Antibody Fv variants against the Tn2501 resolvase TnpR

The target is the transposon Tn2501 resolvase TnpR from Pseudomonadota: MSRAFLYARVSTVEQTAENQIAEAKAAGFAIRPNRIITETISGSVAARQRPEFRRLLDRLEDGDVLVVTKLDRLGRSALDVRATVDALASLGVRLHCLALGGVDLTSWTPALTL

The starting Fv, numbered sequentially along each chain, is: VH: EVQLVESGGGLVQPGGSLRLSCAASGFTFSDHAMNWVRQAPGKGLEWVGDILSKDGGGTTHYAESVKGRFTISRDDSKNSLYLQMNSLKTEDTAVYYCARQVEELLDGDPEADYFDPWGQGTTVTVSS VL: DIVMTQTPLSLSVTPGQPASISCKSSQSLVFSPDRYELNWVLQKPGQSPQRLIYEASNRASGVPDRFSGSGSGTDFTLKISRVEAEDVGVYYCMQNLMGPTFGQGTKLEIK

A model of the two together, with the target as the first chain:
Amino acid sequence: MSRAFLYARVSTVEQTAENQIAEAKAAGFAIRPNRIITETISGSVAARQRPEFRRLLDRLEDGDVLVVTKLDRLGRSALDVRATVDALASLGVRLHCLALGGVDLTSWTPALTL
Amino acid sequence: EVQLVESGGGLVQPGGSLRLSCAASGFTFSDHAMNWVRQAPGKGLEWVGDILSKDGGGTTHYAESVKGRFTISRDDSKNSLYLQMNSLKTEDTAVYYCARQVEELLDGDPEADYFDPWGQGTTVTVSS
Amino acid sequence: DIVMTQTPLSLSVTPGQPASISCKSSQSLVFSPDRYELNWVLQKPGQSPQRLIYEASNRASGVPDRFSGSGSGTDFTLKISRVEAEDVGVYYCMQNLMGPTFGQGTKLEIK
């Protein structure tokens, strides 16, 4: 139904990306291989200055879903993550962080629970 | 040195409006996210909302209790933060504080966020 | 919302004795390994809030070393090794991971 993307920031591409893909799959996200975005870059670089993340933002469309495994994939600090979440929300993208139980971070309010 | 001074509080009837200001000095205001926090009489602290810096996108966020009624804005040329409060309710009675959000590096890794300083507060009373 | 639960809500301490305040969050406050978005804030009588501890365990500038913070995940503690008269006030824990929320506060009084 909606397109799902995975963003994986890693220090060694092959091993860490595979673990993050497995985590997303275990959480019930079916992500096509061409929608898995990996980037080898320091966590201290602000998210909107990361080349592959910027290209991902250009690909995302209203109604898309973005999955990350942990918050530090989305920014160097809580404020940087906040700015990243705001940018995704302005694009109409729903963001899920698996370490937080998969809640939709783009609402700033608790995600609807069932 | 670093100072935040709130103003604009007062007595207002339910359904009324009020605009609060927070004047900042002693730091580069435009670099910081800013927050409003309130404290009802005899109660604890409750976050009201924030506004990110220009580099952070300038977006605003609100606690559910005020969403749709309150609007946060900033004027970086005047080093000022604002809270426009509409459709006021008696439960909005509180002291309103502004607070600067600060990032700090810990040994070169991503840093903590904390509120420092806090202003002295301005009192809003919503009463018939 | 991340619910922050403080215990006790009130604490009466003889000067020179230790004090301990617990703060529990409804979900983990981890940002990255060994980093927790948990702050302690003090509001002295008649004053505005001021920062005390950030990142669970780091004392703010000017905070005496009799104050210490500890904890991880969802369980955090503020300790005062020897309470002094100037320590009276209300202590709040605050998470700053997503959408800041505060504990109910712990009022510290001197016996």
């Amino acid at each position: 139904m909606s397109r799902a993307f995975l963003y994986a920031r890693v220090s060694t591409v092959e091993q860490t990306a595979e673990n993050q893909i497995a985590e997303a799959k275990a959480a019930g996200f079916a992500i096509r291989p061409n929608r898995i975005i990996t980037e080898t870059i320091s966590g201290s670089v602000a998210a909107r200055q990361r080349p592959e993340f910027r290209r991902l933002l250009d690909r995302l469309e209203d109604g898309d879903v973005l999955v990350v495994t942990k918050l530090d994939r989305l920014g160097r600090s809580a404020l940087d993550v906040r700015a990243t979440v705001d940018a995704l929300a302005s694009l109409g993208v729903r963001l899920h962080c698996l370490a937080l139980g998969g809640v939709d971070l783009t609402s700033w309010t608790p995600a609807l629970t069932l | 040195e670093v100072q935040l001074v709130e103003s604009g509080g007062g007595l207002v009837q339910p359904g009324g409006s009020l605009r609060l200001s927070c004047a900042a000095s002693g730091f580069t205001f435009s670099d910081h996210a800013m927050n409003w926090v309130r404290q009802a009489p005899g109660k604890g602290l409750e976050w009201v909302g924030d506004i990110l810096s220009k580099d952070g996108g300038g977006t605003t966020h609100y606690a559910e209790s005020v969403k749709g009624r309150f609007t946060i804005s900033r004027d970086d040329s005047k080093n000022s933060l604002y809270l426009q409060m509409n459709s006021l309710k008696t439960e909005d009675t509180a002291v309103y504080y502004c607070a600067r959000q600060v990032e700090e590096l810990l040994d070169g890794d991503p840093e903590a966020d904390y509120f420092d300083p806090w202003g002295q507060g301005t009192t809003v009373t919503v009463s018939s | 919302d991340i619910v922050m639960t403080q215990t006790p809500l009130s604490l009466s301490v003889t000067p020179g004795q230790p004090a301990s305040i617990s703060c529990k969050s409804s979900q983990s406050l981890v940002f990255s390994p060994d980093r927790y978005e948990l702050n302690w804030v003090l509001q002295k009588p008649g004053q505005s809030p001021q920062r005390l501890i950030y990142e669970a365990s780091n004392r703010a500038s000017g905070v005496p070393d009799r104050f210490s913070g500890s904890g991880s995940g969802t369980d955090f503690t503020l300790k005062i090794s020897r309470v002094e008269a100037e320590d009276v006030g209300v202590y709040y824990c605050m998470q700053n991971l997503m959408g800041p929320t505060f504990g109910q506060g712990t009022k510290l009084e001197i016996k």

All structures and effects on binding are computed predictions, and none has been measured.

Round 1 makes the mutation H:G56Y in CDR-H2 (H: and L: mark the binder's heavy and light chains; target residues have no prefix). The glycine only grazes Arg48 and Ala83. The result is a large predicted gain, and this variant becomes the template, the best design so far and the basis for further mutations. H:Tyr56 lies against Arg48, Leu79, Asp80 and Ala83 and hydrogen-bonds to Arg76, although H:His61 loses contact with Trp108. The ring probably covers helical surface that glycine leaves bare, with its hydroxyl adding a polar anchor.

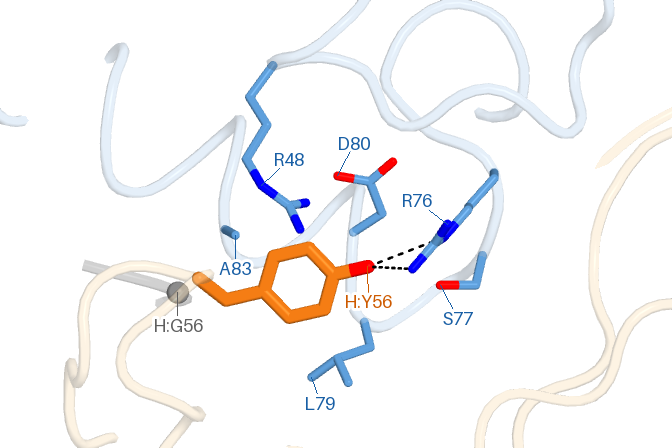
H:G56Y near Arg48, Arg76, Leu79, Asp80 and Ala83, with the old side chain gray, the new one orange and target residues blue. Each close-up shows one of several predicted models, with close polar atoms joined by dashes; the text goes by what most predictions agree on, which may be fewer bonds.

Round 2 combines H:D109Q and H:D113F in CDR-H3. H:Asp109 forms a salt bridge with Arg9 and a hydrogen bond to the Gly43 backbone, while H:Asp113 touches Ala78 and bonds to the Leu79 backbone. The variant is predicted to bind worse and is set aside. Neither new residue holds a steady target contact, and H:His61 no longer rests on Arg82. Losing polar contacts without replacement may explain the result, but the two mutations' shares are unknown.

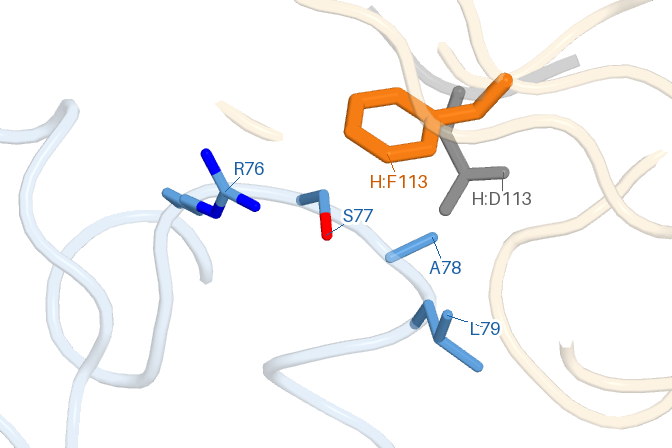
H:D113F beside target residues Arg76, Ser77, Ala78 and Leu79.

Round 3 pairs H:L105N with L:Q27Y. H:Leu105 brushes Ser44, and L:Gln27 sits against Trp108. Predicted binding is about the same, so the template stays. H:Asn105 has no stable partner and L:Tyr27 only skims Leu100, suggesting that the original contacts contribute little.

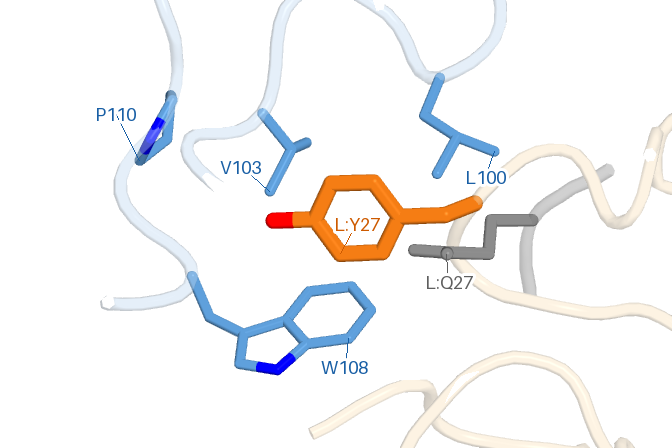
L:Q27Y with the target's Leu100, Val103 and Trp108.

Round 4 introduces H:Y56R and H:E103L. The tyrosine makes the contacts described in round 1, while H:Glu103 forms a salt bridge with Arg76, hydrogen-bonds to Ser77 and touches Leu79. A predicted loss follows, and neither mutation is kept. H:Arg56 retains Leu79 and Ala83 and pairs with Asp80, H:Leu103 still touches Ser77 and Leu79, and H:Glu111 gains a hydrogen bond to Ser77. Both mutated positions give up their bonds to Arg76, however, and the new interactions apparently do not compensate.

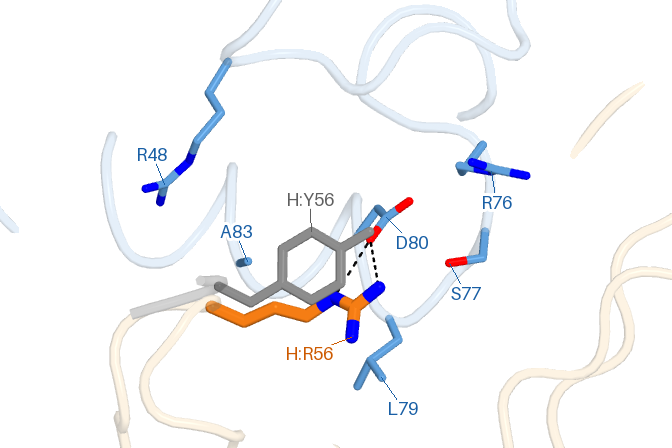
H:Y56R among target residues Arg76, Leu79, Asp80 and Ala83.

Round 5 changes the same two partners of Arg76 through H:Y56N and H:E103K. This variant is predicted to bind far worse and is dropped. It cannot be placed reliably on the target, so its contacts are unknown. Plausibly, asparagine is too small to replace the ring, and lysine brings a positive charge close to Arg76.

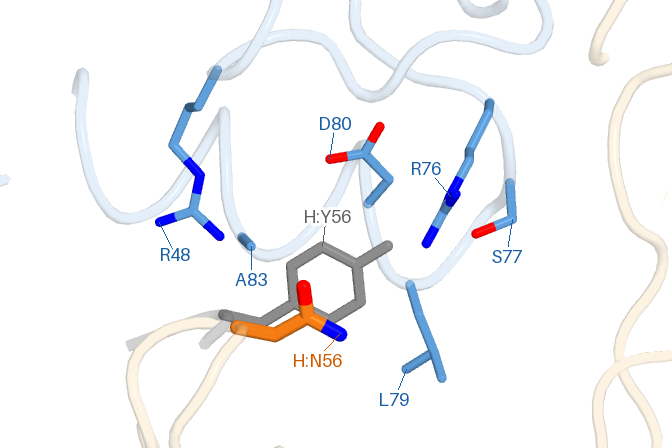
H:Y56N with target residues Arg48, Arg76, Leu79 and Asp80.

Round 6 tests H:P110Y in CDR-H3, where the proline makes only faint contact with Arg76. There is no appreciable predicted change, and the template is retained. The tyrosine lies more fully against Arg76, but extra side-chain contact here seems to bring no net benefit.

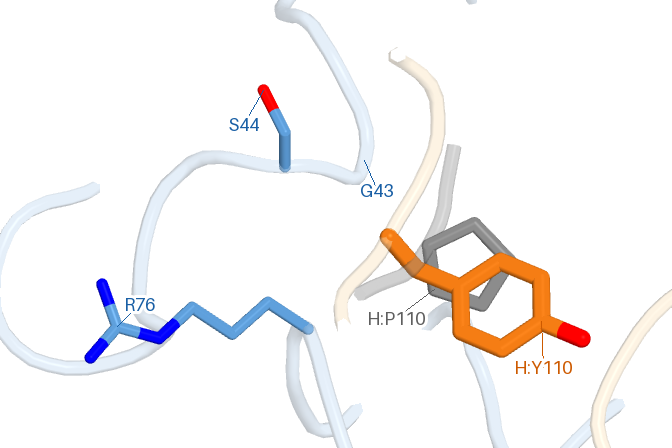
H:P110Y near the target's Gly43, Ser44 and Arg76.

Round 7 makes L:S28M in CDR-L1, replacing a serine that just reaches Leu100. The variant is predicted to bind about as well as the template and is not adopted. Methionine only grazes Ala99 and Leu100, probably because the position is too peripheral to bury a longer hydrophobic side chain.

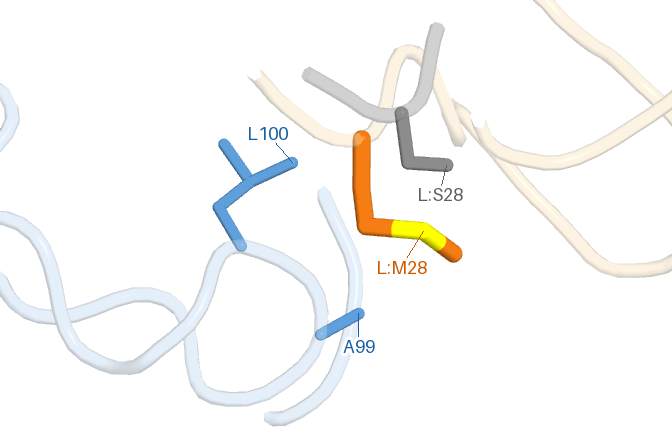
L:S28M beside the target's Ala99 and Leu100.

Round 8 combines L:F31N and L:M98V. L:Phe31 contacts Leu71, Asp72, Arg76, Ser77 and Val81 and shares a backbone hydrogen bond with Asp72, while L:Met98 lies against Leu100 and Trp108. The predicted loss is large, and both original residues stay. No dependable bound arrangement emerges. A small polar residue and a short branched one probably cover these largely hydrophobic patches poorly, though either mutation could account for most of the effect.

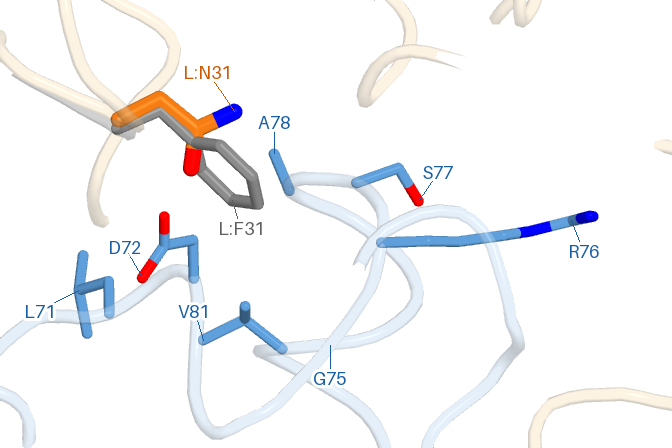
L:F31N with target residues Leu71, Asp72, Arg76, Ser77 and Val81.

Round 9 returns to the proline at the edge of Arg76 with H:P110G. The variant is predicted to bind better and becomes the template. The glycine backbone hydrogen-bonds to Ser44, and neighbouring H:Asp109 gains a hydrogen bond to Ser11. Since tyrosine here makes little difference, the likely cause is glycine's particular backbone freedom, which may let the loop settle against the target.

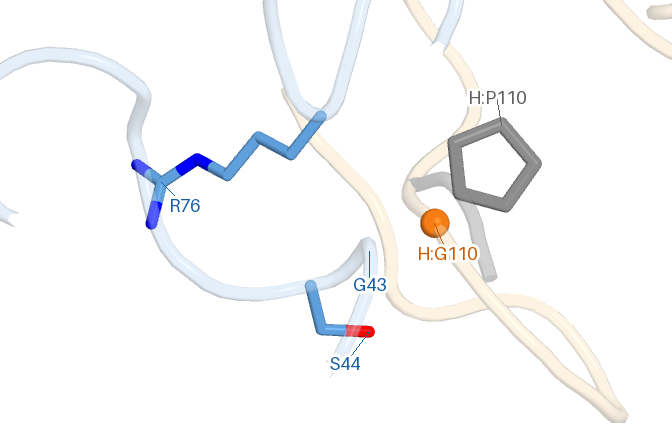
H:P110G near the target's Gly43, Ser44 and Arg76.

Round 10 introduces L:S28V and L:L97N. The serine lightly touches Ala99 and Leu100, and L:Leu97 in CDR-L3 nestles among Leu71, Leu100 and Trp108. The pair gives a large predicted loss and is discarded. L:Val28 skims Leu100, L:Asn97 keeps only Leu71, and the H:Asp55 backbone loses a hydrogen bond to Arg48. Given the tolerance for methionine in round 7, the likelier cause is the polar asparagine in a hydrophobic cluster, although it is not tested alone.

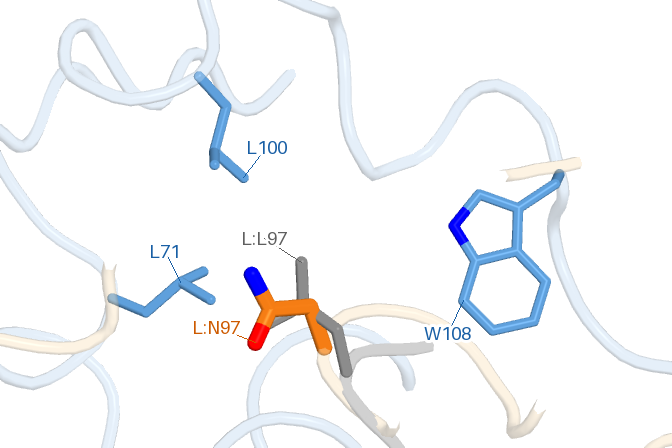
L:L97N among the target's Leu71, Leu100 and Trp108.

Round 11 pairs H:E111Y with L:P33K. H:Glu111 lies against Arg76, forming a salt bridge and a backbone-to-backbone hydrogen bond, and L:Pro33 rests on Lys70. The outcome is a predicted gain, and both mutations enter the template. H:Tyr111 keeps the backbone bond and contacts Ser44 as well as Arg76, while L:Lys33 scarcely reaches Lys70. The salt bridge is gone, as is the bond from H:Gly110 to Ser44. The ring's added packing may help, but the contacts do not clearly explain the gain or assign it to one mutation.

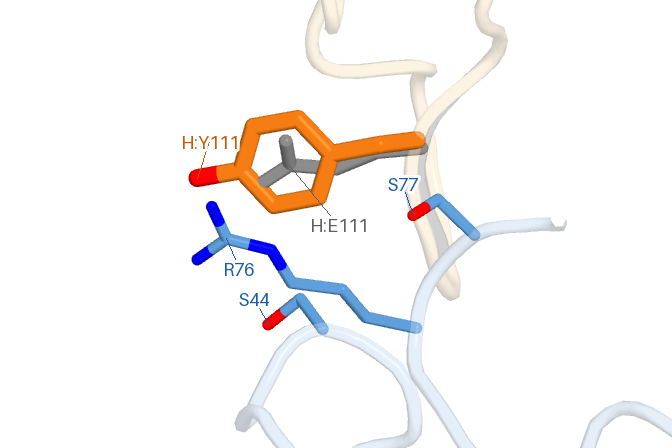
H:E111Y beside target residues Ser44, Arg76 and Ser77.

Round 12 tests H:D113T. In this template the aspartate touches Ala78 and hydrogen-bonds to the backbones of Ala78 and Leu79. Predicted binding is essentially unchanged, and the aspartate stays. Threonine trades those bonds for contact with Leu79, while contacts lapse between H:Leu52 and Leu79, H:Tyr56 and Arg48, and H:Tyr62 and the target's Thr113. The aspartate's bonds thus appear dispensable, at least when a small replacement stays in touch with the target.

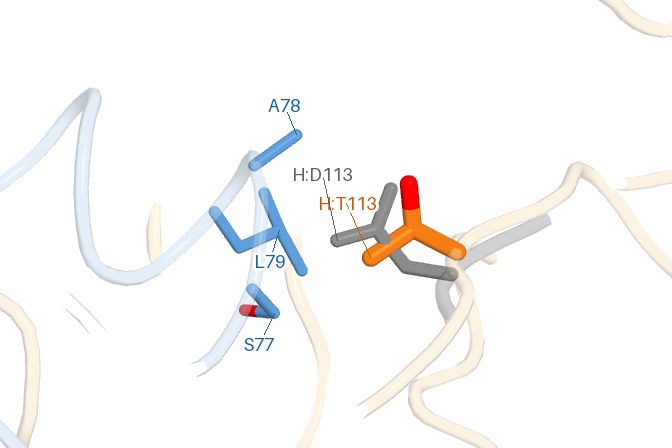
H:D113T with the target's Ser77, Ala78 and Leu79.

Round 13 makes L:S32G and L:E37L in CDR-L1, where the serine contacts Asp72 and the glutamate contacts Ala78. Together they yield a predicted gain and are carried forward. L:Gly32 only brushes Lys70 and Asp72, and L:Leu37 rests on Ala78. Elsewhere, H:Gly110 recovers its bond to Ser44, and L:Met98 loses contact with Val85. Leucine may suit alanine's methyl group better than a charged side chain does, and glycine may relax the loop, but their effects cannot be separated.

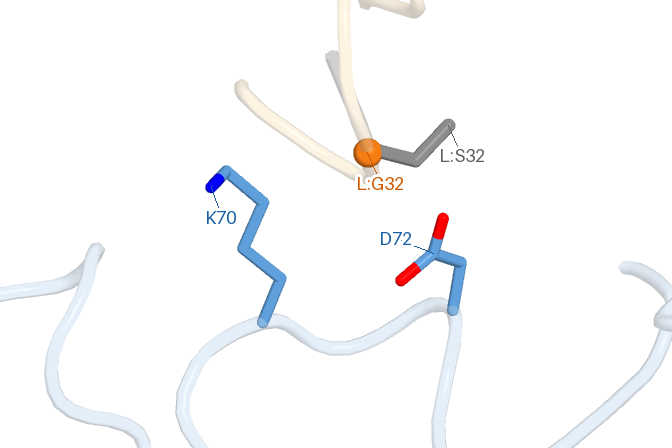
L:S32G beside the target's Lys70 and Asp72.

Round 14 tests H:Y111R, replacing a tyrosine that lies against Arg76 and shares a backbone hydrogen bond with it. The predicted effect is about neutral, leaving the template as it is. Arginine preserves both interactions despite bringing a like charge near Arg76. This suggests that the backbone bond and general packing matter more here than an aromatic ring.

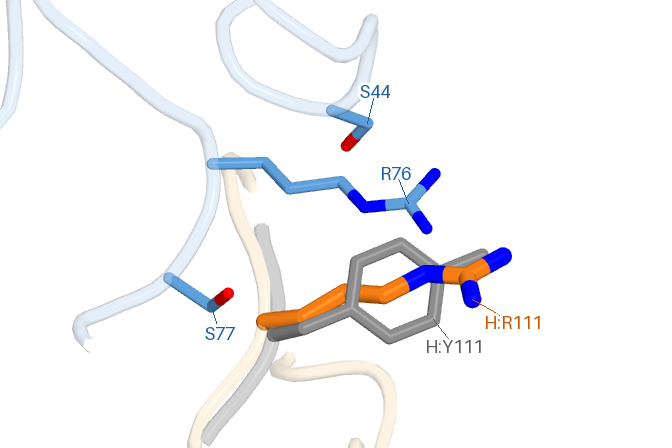
H:Y111R near target residues Ser44, Arg76 and Ser77.

The best design overall is the template from round 13, which carries H:G56Y, H:P110G, H:E111Y, L:S32G, L:P33K and L:E37L. Its interface is modelled with confidence, and it is predicted to bind far better than the start. Its sequence is: VH: EVQLVESGGGLVQPGGSLRLSCAASGFTFSDHAMNWVRQAPGKGLEWVGDILSKDYGGTTHYAESVKGRFTISRDDSKNSLYLQMNSLKTEDTAVYYCARQVEELLDGDGYADYFDPWGQGTTVTVSS VL: DIVMTQTPLSLSVTPGQPASISCKSSQSLVFGKDRYLLNWVLQKPGQSPQRLIYEASNRASGVPDRFSGSGSGTDFTLKISRVEAEDVGVYYCMQNLMGPTFGQGTKLEIK

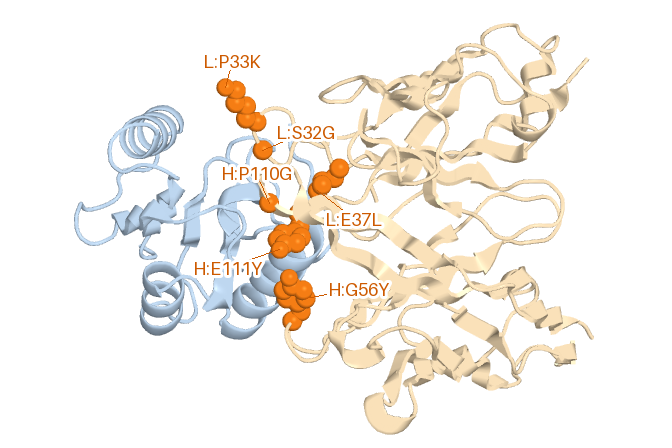
The whole final complex, with the target pale blue, the binder pale orange and side chains that differ from the start as orange spheres.

The predictions favor a binder that covers the target's helical surface from Ala78 to Asp86 and its neighbouring hydrophobic patch, while supplying polar partners for Arg76 and Ser77. The clearest preferences, each from a single mutation, are tyrosine at H:56, over Leu79, Asp80 and Ala83, and flexible glycine at H:110, beside Ser44. Paired mutations support an acidic residue at H:103 near Arg76, an aromatic ring at L:31 against Leu71 and Val81, and sizeable hydrophobic residues at L:97 and L:98, toward Leu71, Leu100 and Trp108. They also favor L:Gly32 together with L:Leu37, and H:Tyr111 together with L:Lys33, though arginine serves about equally at H:111. In the final model H:Asp50 and L:Asn96 bond to Arg82, and H:Thr59 and H:His61 to Asp86, but these positions are untested.

The substitutions tried at H:105 and L:27, methionine at L:28 and threonine at H:113 offer no predicted advantage. With the caution that each comes from a paired mutation, the predictions disfavor small polar residues at H:56, L:31 or L:97, a positive charge at H:103, and replacing the aspartates at H:109 and H:113 with side chains that lose touch with the target.